# Side-chain recognition between a nanobody and a putative bacterial thioesterase

The surface covered by this nanobody is largely helical, with leucine and phenylalanine side chains set among glutamines and charged residues. It belongs to a bacterial protein containing a putative thioesterase domain. All structures and binding effects described here are computed predictions, and none is an experimental finding.

Target sequence: MSTESQELEFLSWLQQKIPLLQHMGIQSLAFDRQKLSLRAALAENINDKGTGFGGSMSALGTLSGWALVTLALRQQLGDYDVVIRDSQMHYLAPATADLRCVVEMPAARQWQGFADRLKQKGRARIALQVQVYSAQVLVFSMDANYTALQKTI

Starting nanobody: QVQLQESGGGLVQPGGSLRLSCTASESLDSLVSMGWYRQISGKERELVARIFLKLNITDYSDSVKGRFTITRDNTKNTVYLQMNSLKRGDTAVYYCNARVSESFKLKDIWGQGTQVTVSS

Folding the sequences together gives this model.
């Protein structure tokens, strides 16, 4: 199964599990083990002025960070519950075109420490930065902390 | 699909040693983890040892810590389980496991099983 086909399956699954996402104009999600990118249409995410809605960018950013942690863990360790713990948003410029969220993997040392703690303790936190671009302009950024948890059964 | 070739095993006295081998048909770097589970007669299959191949994290059951060691040889696509200080309670069928990530799902691939018998 091609990488592109796998990403489409993941996005379809997400939209079924998180119904709000069906309304957010998400066009694609791609992850190459170093960077996650998510594209969404401006039209479904406008404010009262016709530019990008801050709430949408916050939601799409949160989703993008969540997806990076979830997919990287599935490729390297296993299936974990991932939740956002806190975040701080920076609204930098009006978004006048479609939205592109970008999240890079944390530094290898930071990620390794996170994975070690998660395996040993059953929970760990990781900090990420999410960037949202519109027409190649950085319009929004988010500093976020996620918690990964061993699934309880 | 990944294929696993197991070797090793057999009959050994208490306190003895054995080494199990498991060779994957693909590069170890393409796998999430490799390791062994065992099935003691009348019990469910249980984890013995595994290595998370991209993170190089090892995971051992409490019953084997300090006695068993899992190692890898990337050039042979092989992992090894060194079993020292064997006890009668270690008698079981040992199954090699490889775990792969396909799309969003983890999939387990199992070897045929190798009998280890600890008996005087």
């Amino acid at each position: 199964m091609s990488t592109e086909s796998q990403e489409l399956e993941f996005l379809s699954w997400l939209q079924q599990k998180i119904p709000l996402l069906q309304h957010m104009g998400i066009q694609s999600l791609a992850f190459d083990r170093q960077k996650l990118s998510l594209r969404a249409a401006l039209a479904e995410n406008i404010n009262d002025k016709g530019t990008g809605f801050g709430g949408s960018m916050s939601a799409l950013g949160t989703l993008s960070g969540w997806a990076l942690v979830t997919l990287a863990l599935r490729q390297q360790l296993g299936d974990y519950d991932v939740v956002i713990r806190d975040s701080q948003m920076h609204y930098l410029a009006p978004a006048t075109a479609d939205l592109r969220c970008v999240v890079e993997m944390p530094a290898a040392r930071q990620w390794q420490g996170f994975a070690d703690r998660l395996k040993q303790k059953g929970r760990a936190r990781i900090a990420l930065q999410v960037q949202v671009y519109s027409a190649q302009v950085l319009v929004f950024s988010m500093d976020a902390n996620y918690t990964a948890l061993q699934k309880t059964i | 699909q990944v294929q696993l070739q197991e070797s090793g095993g057999g009959l050994v006295q208490p306190g003895g040693s054995l080494r199990l081998s498991c060779t994957a048909s693909e590069s170890l770097d393409s796998l999430v983890s490799m390791g062994w589970y065992r099935q003691i007669s009348g019990k469910e299959r249980e984890l013995v040892a595994r290595i998370f191949l991209k993170l190089n994290i090892t995971d051992y059951s409490d019953s084997v810590k300090g006695r068993f060691t899992i190692t890898r040889d990337n050039t042979k696509n092989t992992v090894y389980l060194q079993m020292n200080s064997l006890k009668r309670g270690d008698t079981a069928v040992y199954y090699c496991n490889a775990r792969v990530s396909e799309s969003f799902k983890l999939k387990d691939i199992w070897g045929q099983g190798t009998q280890v018998t600890v008996s005087s």

Residues are numbered sequentially along each chain, without an antibody numbering scheme. In the starting model, CDR1 and CDR2 cover target Q75 to L77 and the helix running from Q112 to K119, while CDR3 reaches target R74 and the N-terminal helix. Each mutant is made from, and compared with, the best design so far, called the parent.

## 1. S101P

If the binder is given S101P, it is predicted to bind far less strongly. S101, in CDR3, rests against target Q75 in the parent, but the mutant cannot be placed reliably on the target. Proline may restrict the loop backbone unfavorably, and serine stays.

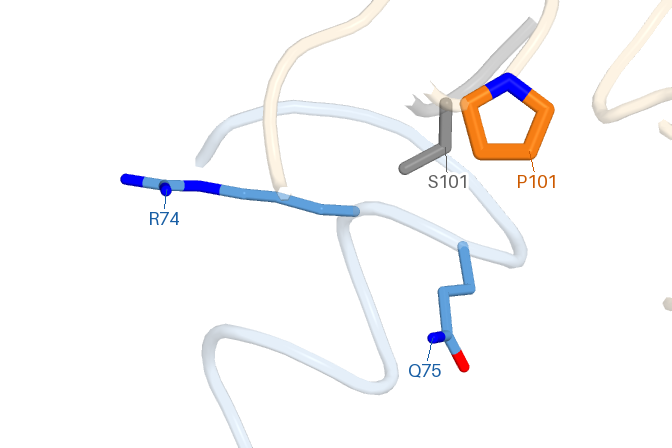
S101P laid onto the parent's pose, with the old side chain in gray, the new one in orange and target R74 and Q75 in blue. These views use one predicted model apiece and draw its polar contacts as dashes; the text follows the consensus of the predictions, so the two can differ.

## 2. F104P

Modelling F104P suggests much poorer binding. In CDR3, F104 contacts target Q6, E7, F10 and L71 and makes a backbone hydrogen bond to R74. The mutant has no dependable pose, plausibly because proline both removes a large nonpolar side chain and constrains the loop. The parent is unchanged.

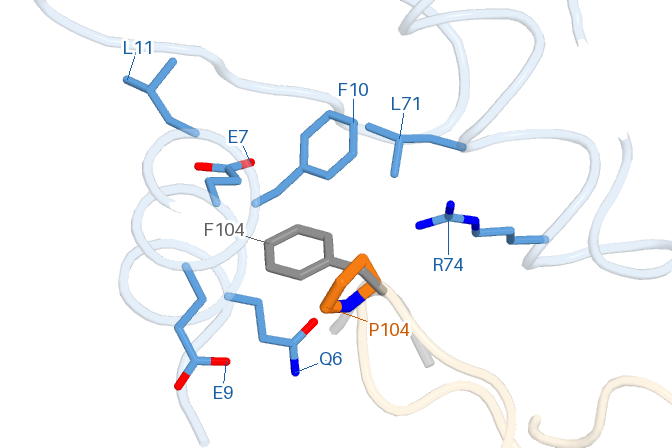
F104P laid onto the parent's pose, near target Q6, E7, F10, L71 and R74.

## 3. S101F

The S101F mutant is predicted to bind more tightly and becomes the parent. Where serine meets only target Q75, phenylalanine also reaches F31 and R74. Its ring probably suits the aromatic neighbor and the hydrocarbon stems of arginine and glutamine. Nearby, binder F104 trades target Q6 for F31, and binder K105 gains a salt bridge to target E9.

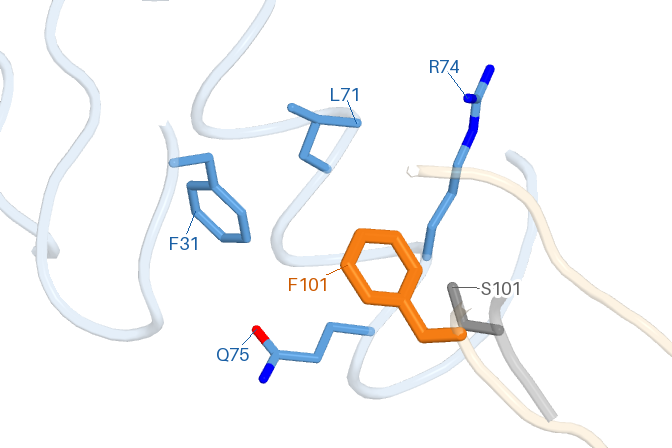
S101F among target F31, L71, R74 and Q75.

## 4. F101W

The F101W substitution reduces predicted affinity. Tryptophan keeps the contact with target R74 but loses F31 and Q75, suggesting that the larger double ring cannot settle where phenylalanine does. F101 is retained.

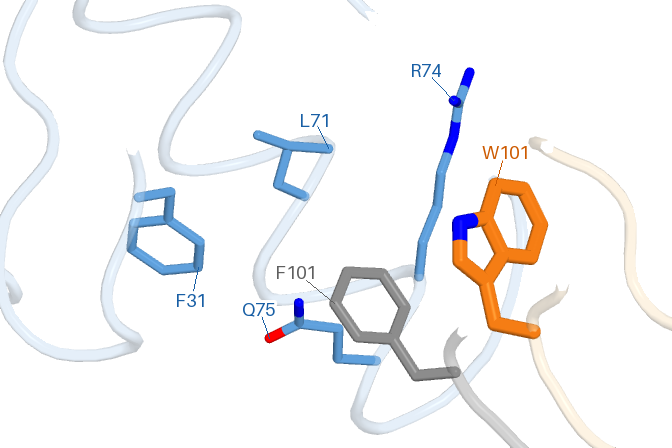
F101W among target F31, L71, R74 and Q75.

## 5. L55F

The L55F change hurts modelled binding. L55, in CDR2, lies against target Q76, L77, Q112 and A115, with a backbone hydrogen bond to Q112. Phenylalanine adds target W111 but forfeits that bond, and binder I57 loses target A115. The added bulk seems to displace the loop, and leucine stays.

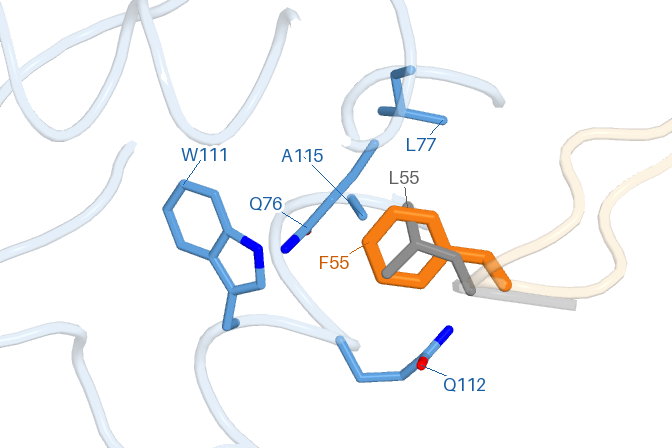
L55F beside target Q76, L77, W111, Q112 and A115.

## 6. I57F

With I57F, the binder is expected to bind far less avidly. This CDR2 isoleucine sits on target A115, D116 and K119. The mutant yields no trustworthy pose, so crowding against that helix is only a possible explanation. The substitution is dropped.

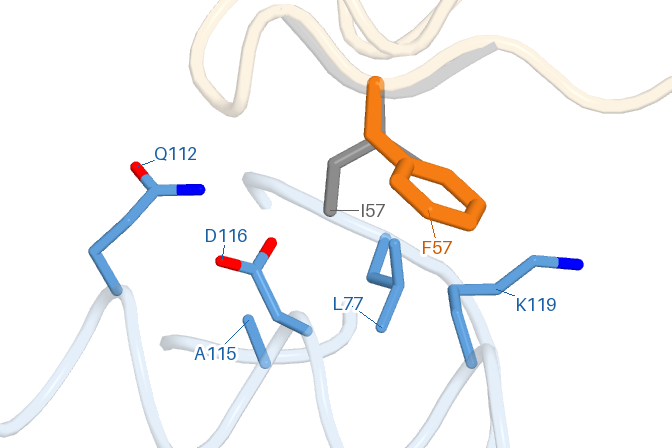
I57F laid onto the parent's pose, near target A115, D116 and K119.

## 7. L106S

If the binder is given L106S, it is predicted to bind more strongly. At this CDR3 position, leucine's contact with target G78 gives way to a hydrogen bond from serine to the backbone of target R74. A small polar group apparently suits the site, even though binder K105 loses its salt bridge to target E9. L106S is carried forward.

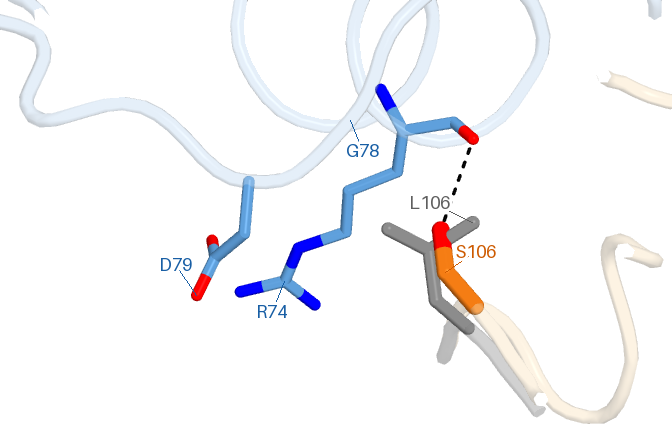
L106S beside target R74, G78 and D79.

## 8. S103F

Modelling S103F suggests better binding, and this mutant becomes the parent. The CDR3 serine engages only target Q6. Phenylalanine keeps that contact and its backbone hydrogen bond, adds another to target R74, and spreads over T3, E7, F10, F31 and L71. Binder F104 shifts from target E7, F31 and L71 toward E9 and W13. Together, the two rings probably bury more nonpolar surface.

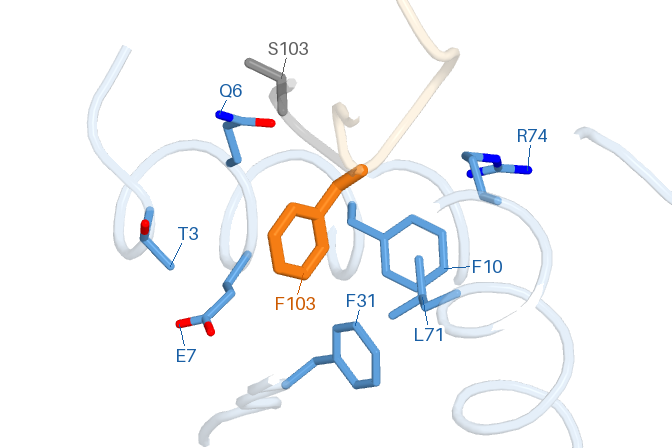
S103F among target T3, Q6, E7, F10, F31, L71 and R74.

## 9. F52L

The F52L mutant is predicted to bind far less tightly than the parent and is set aside. At this CDR2 position both side chains touch target L77 and K119, so the local contacts do not explain the drop. The effect may be indirect: backbone hydrogen bonds disappear between binder L55 and target Q112, and between binder F103 and target Q6.

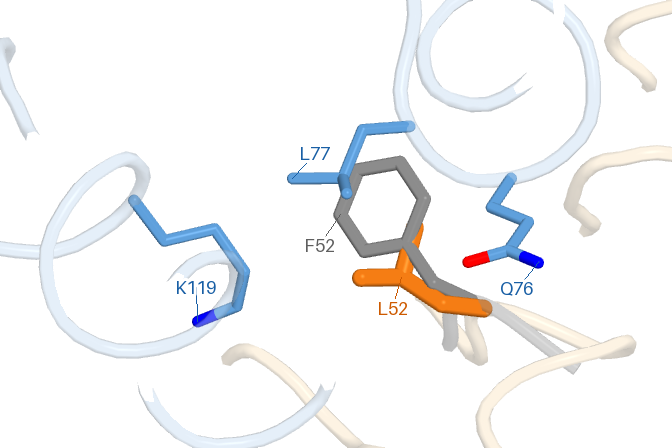
F52L beside target Q76, L77 and K119.

## 10. L55F

The L55F substitution, now made in a parent carrying S106 and F103, sharply reduces predicted affinity. Again the ring gains target W111 while the backbone hydrogen bond to Q112 is lost. The repetition suggests that the seating of the loop matters more than an extra aromatic contact. L55 remains.

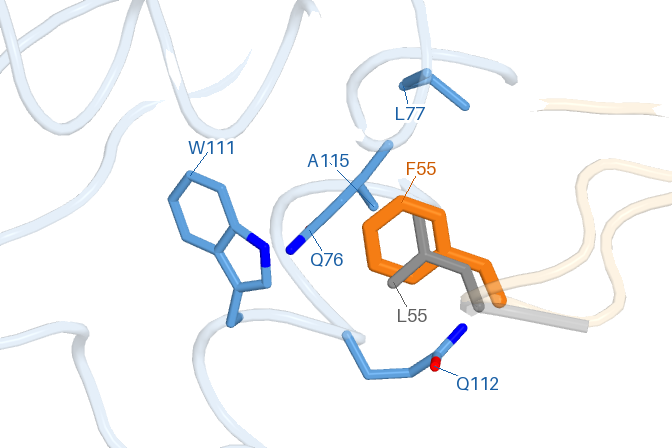
L55F with target Q76, L77, W111, Q112 and A115.

## 11. K105F

The K105F change helps modelled binding and is carried forward. The CDR3 lysine only grazes target R74 and D79, whereas phenylalanine lies on Q6, E9 and F10 and makes a backbone hydrogen bond to Q6. Binder E102 also gains a hydrogen bond to target Q6, and binder F101 a backbone hydrogen bond to target R33. Binder F103 gives up target E7, F10 and F31, so the benefit probably reflects a rearranged loop as well as the new ring.

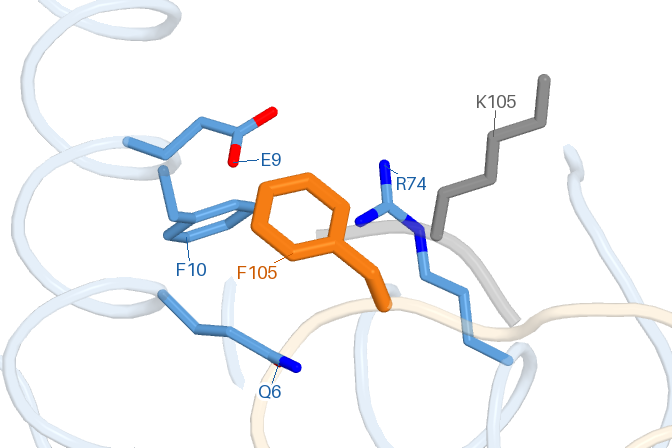
K105F with the old binder laid onto the new pose, near target Q6, E9, F10 and R74.

## 12. F101L

With F101L, the binder is expected to bind much less avidly. Leucine retains target Q75 but loses F31, R74 and the backbone hydrogen bond to R33, while binder F103 leaves target S2 and T3. Nonpolar character alone seems insufficient without the reach and flat face of phenylalanine, which stays.

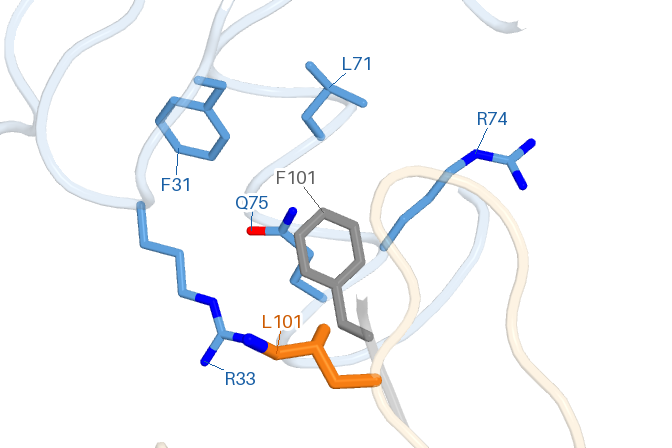
F101L among target F31, R33, L71, R74 and Q75.

## 13. F105L

If the binder is given F105L, it is predicted to bind far less strongly. Leucine merely brushes target R74, abandoning Q6, E9 and F10. The hydrogen bonds from binder F101 and E102 that arrived with F105 also vanish, suggesting that the ring helps organize the loop. The parent stands.

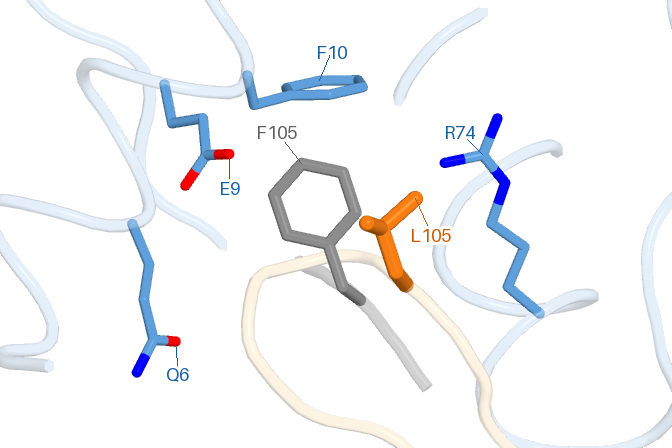
F105L near target Q6, E9, F10 and R74.

## 14. F104D

Modelling F104D suggests much poorer binding. In this parent, F104 contacts target Q6, E7, F10, L29 and L71, with backbone hydrogen bonds to Q6 and R74. Aspartate keeps only a glancing contact with target R74. A short, charged side chain is probably ill suited to a nonpolar patch bordered by glutamate. Binder F103 picks up target E7, F10 and F31 without making up the loss, and F104 is kept.

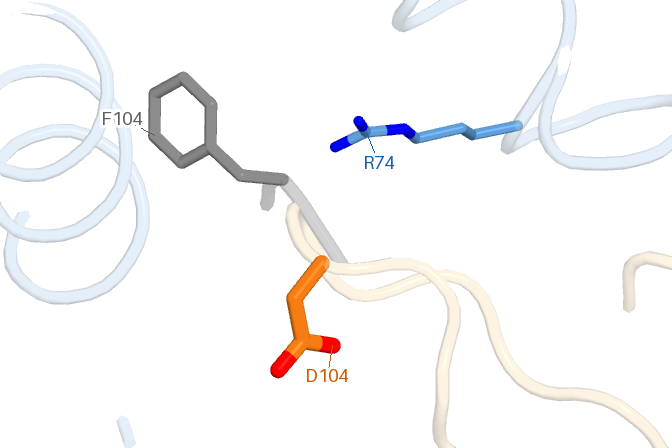
F104D with the old binder laid onto the new pose, beside target R74.

## 15. F105Y

The F105Y mutant is predicted to bind less tightly than the parent and is not adopted. Tyrosine holds on to target F10 but loses Q6 and E9, along with the backbone hydrogen bond. The ring may preserve part of the fit that leucine loses, while the hydroxyl appears to disturb its placement.

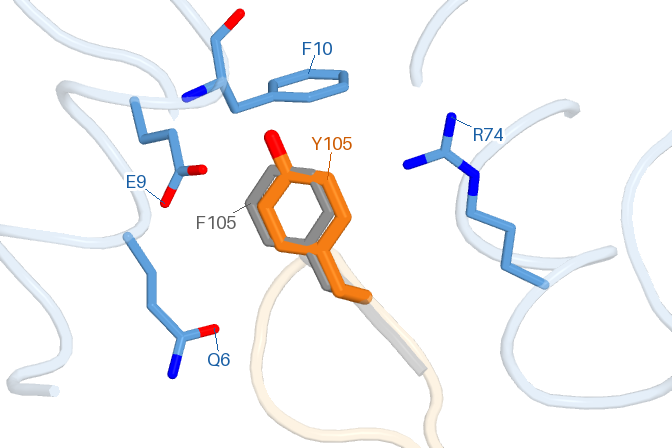
F105Y near target Q6, E9, F10 and R74.

## 16. F52L

The F52L substitution, repeated with F105 present, greatly reduces predicted affinity. The parent's ring rests on target L77 and K119, and this time no reliable pose emerges for the mutant. Both results suggest that F52 helps seat CDR2 in a way leucine cannot, and it is retained.

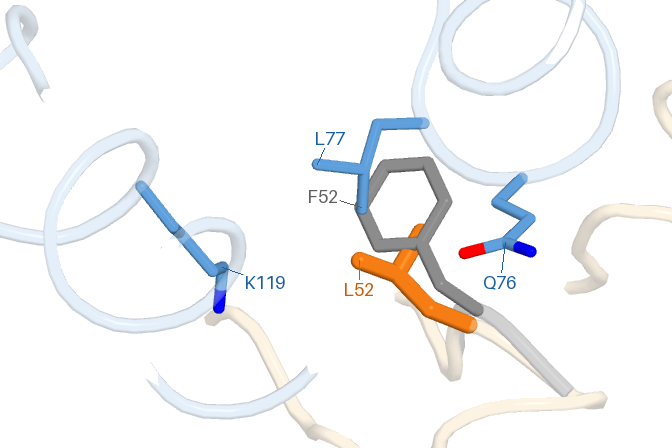
F52L with target Q76, L77 and K119.

## 17. F101Y

The F101Y change badly hurts modelled binding. Tyrosine still meets target R74 and Q75 but loses F31 and the backbone hydrogen bond to R33. Binder E102 and F103 also lose contacts near the target's N-terminus. The site may lack room or a partner for the hydroxyl, and phenylalanine remains.

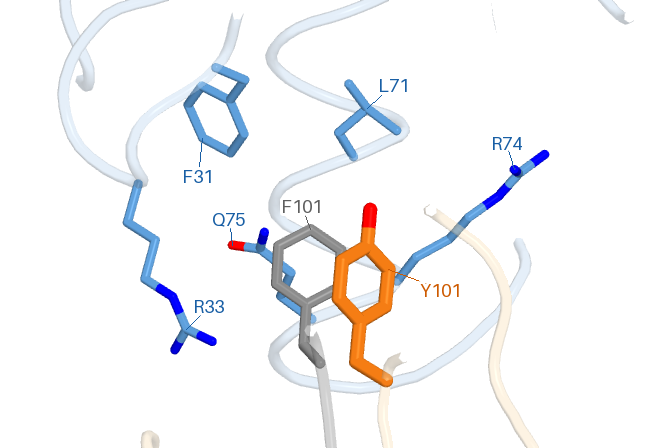
F101Y among target F31, R33, L71, R74 and Q75.

## 18. F104L

With F104L, the binder is expected to bind about as well as before. Leucine keeps target F10 and the backbone hydrogen bond to R74, exchanging the other contacts for E9 and W13. Binder F103 gains target E7 and F10, perhaps offsetting hydrogen bonds lost around the loop. Unlike proline or aspartate, leucine seems an adequate nonpolar replacement, but it offers no clear gain and the parent stays.

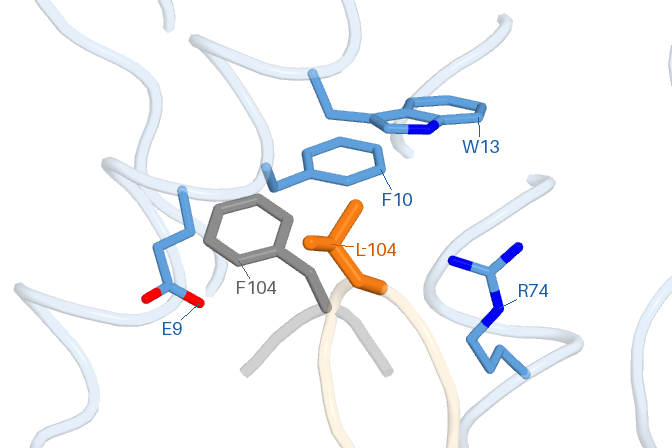
F104L with the old binder laid onto the new pose, near target E9, F10, W13 and R74.

## The resulting design

The best design carries S101F+F103's parent substitution S103F+K105F+L106S, all in CDR3, and is predicted to bind far better than the starting nanobody, with a confidently modelled interface.

Final sequence: QVQLQESGGGLVQPGGSLRLSCTASESLDSLVSMGWYRQISGKERELVARIFLKLNITDYSDSVKGRFTITRDNTKNTVYLQMNSLKRGDTAVYYCNARVFEFFFSKDIWGQGTQVTVSS

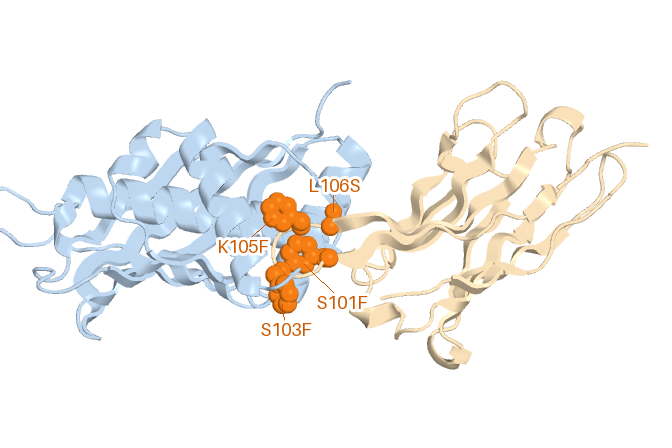
The whole final complex, with the target in pale blue, the binder in pale orange and the side chains that differ from the start as orange spheres.

## What this target wants from a binder

The predictions favor a CDR3 rich in phenylalanine, covering the target's N-terminal helix and the patch around F31, L71 and R74, with several hydrogen bonds converging on target Q6. Binder position 101 is selective, preferring phenylalanine to serine, proline, leucine, tyrosine and tryptophan. Phenylalanine also outperforms serine at 103, and lysine, leucine and tyrosine at 105. Position 104 accepts either phenylalanine or leucine, while 106 does better with a hydrogen-bonding serine than with leucine.

Over target Q76, L77 and the helix from Q112 to K119, the predictions favor the original CDR2 residues: aromatic F52, aliphatic L55 with its backbone hydrogen bond, and aliphatic I57. Binder V32 and the salt bridge from binder D59 to target K119 also belong to this interface, though no mutant tests them. The models argue against proline at binder positions 101 or 104, aspartate at 104, leucine at 52, and phenylalanine at 55 or 57.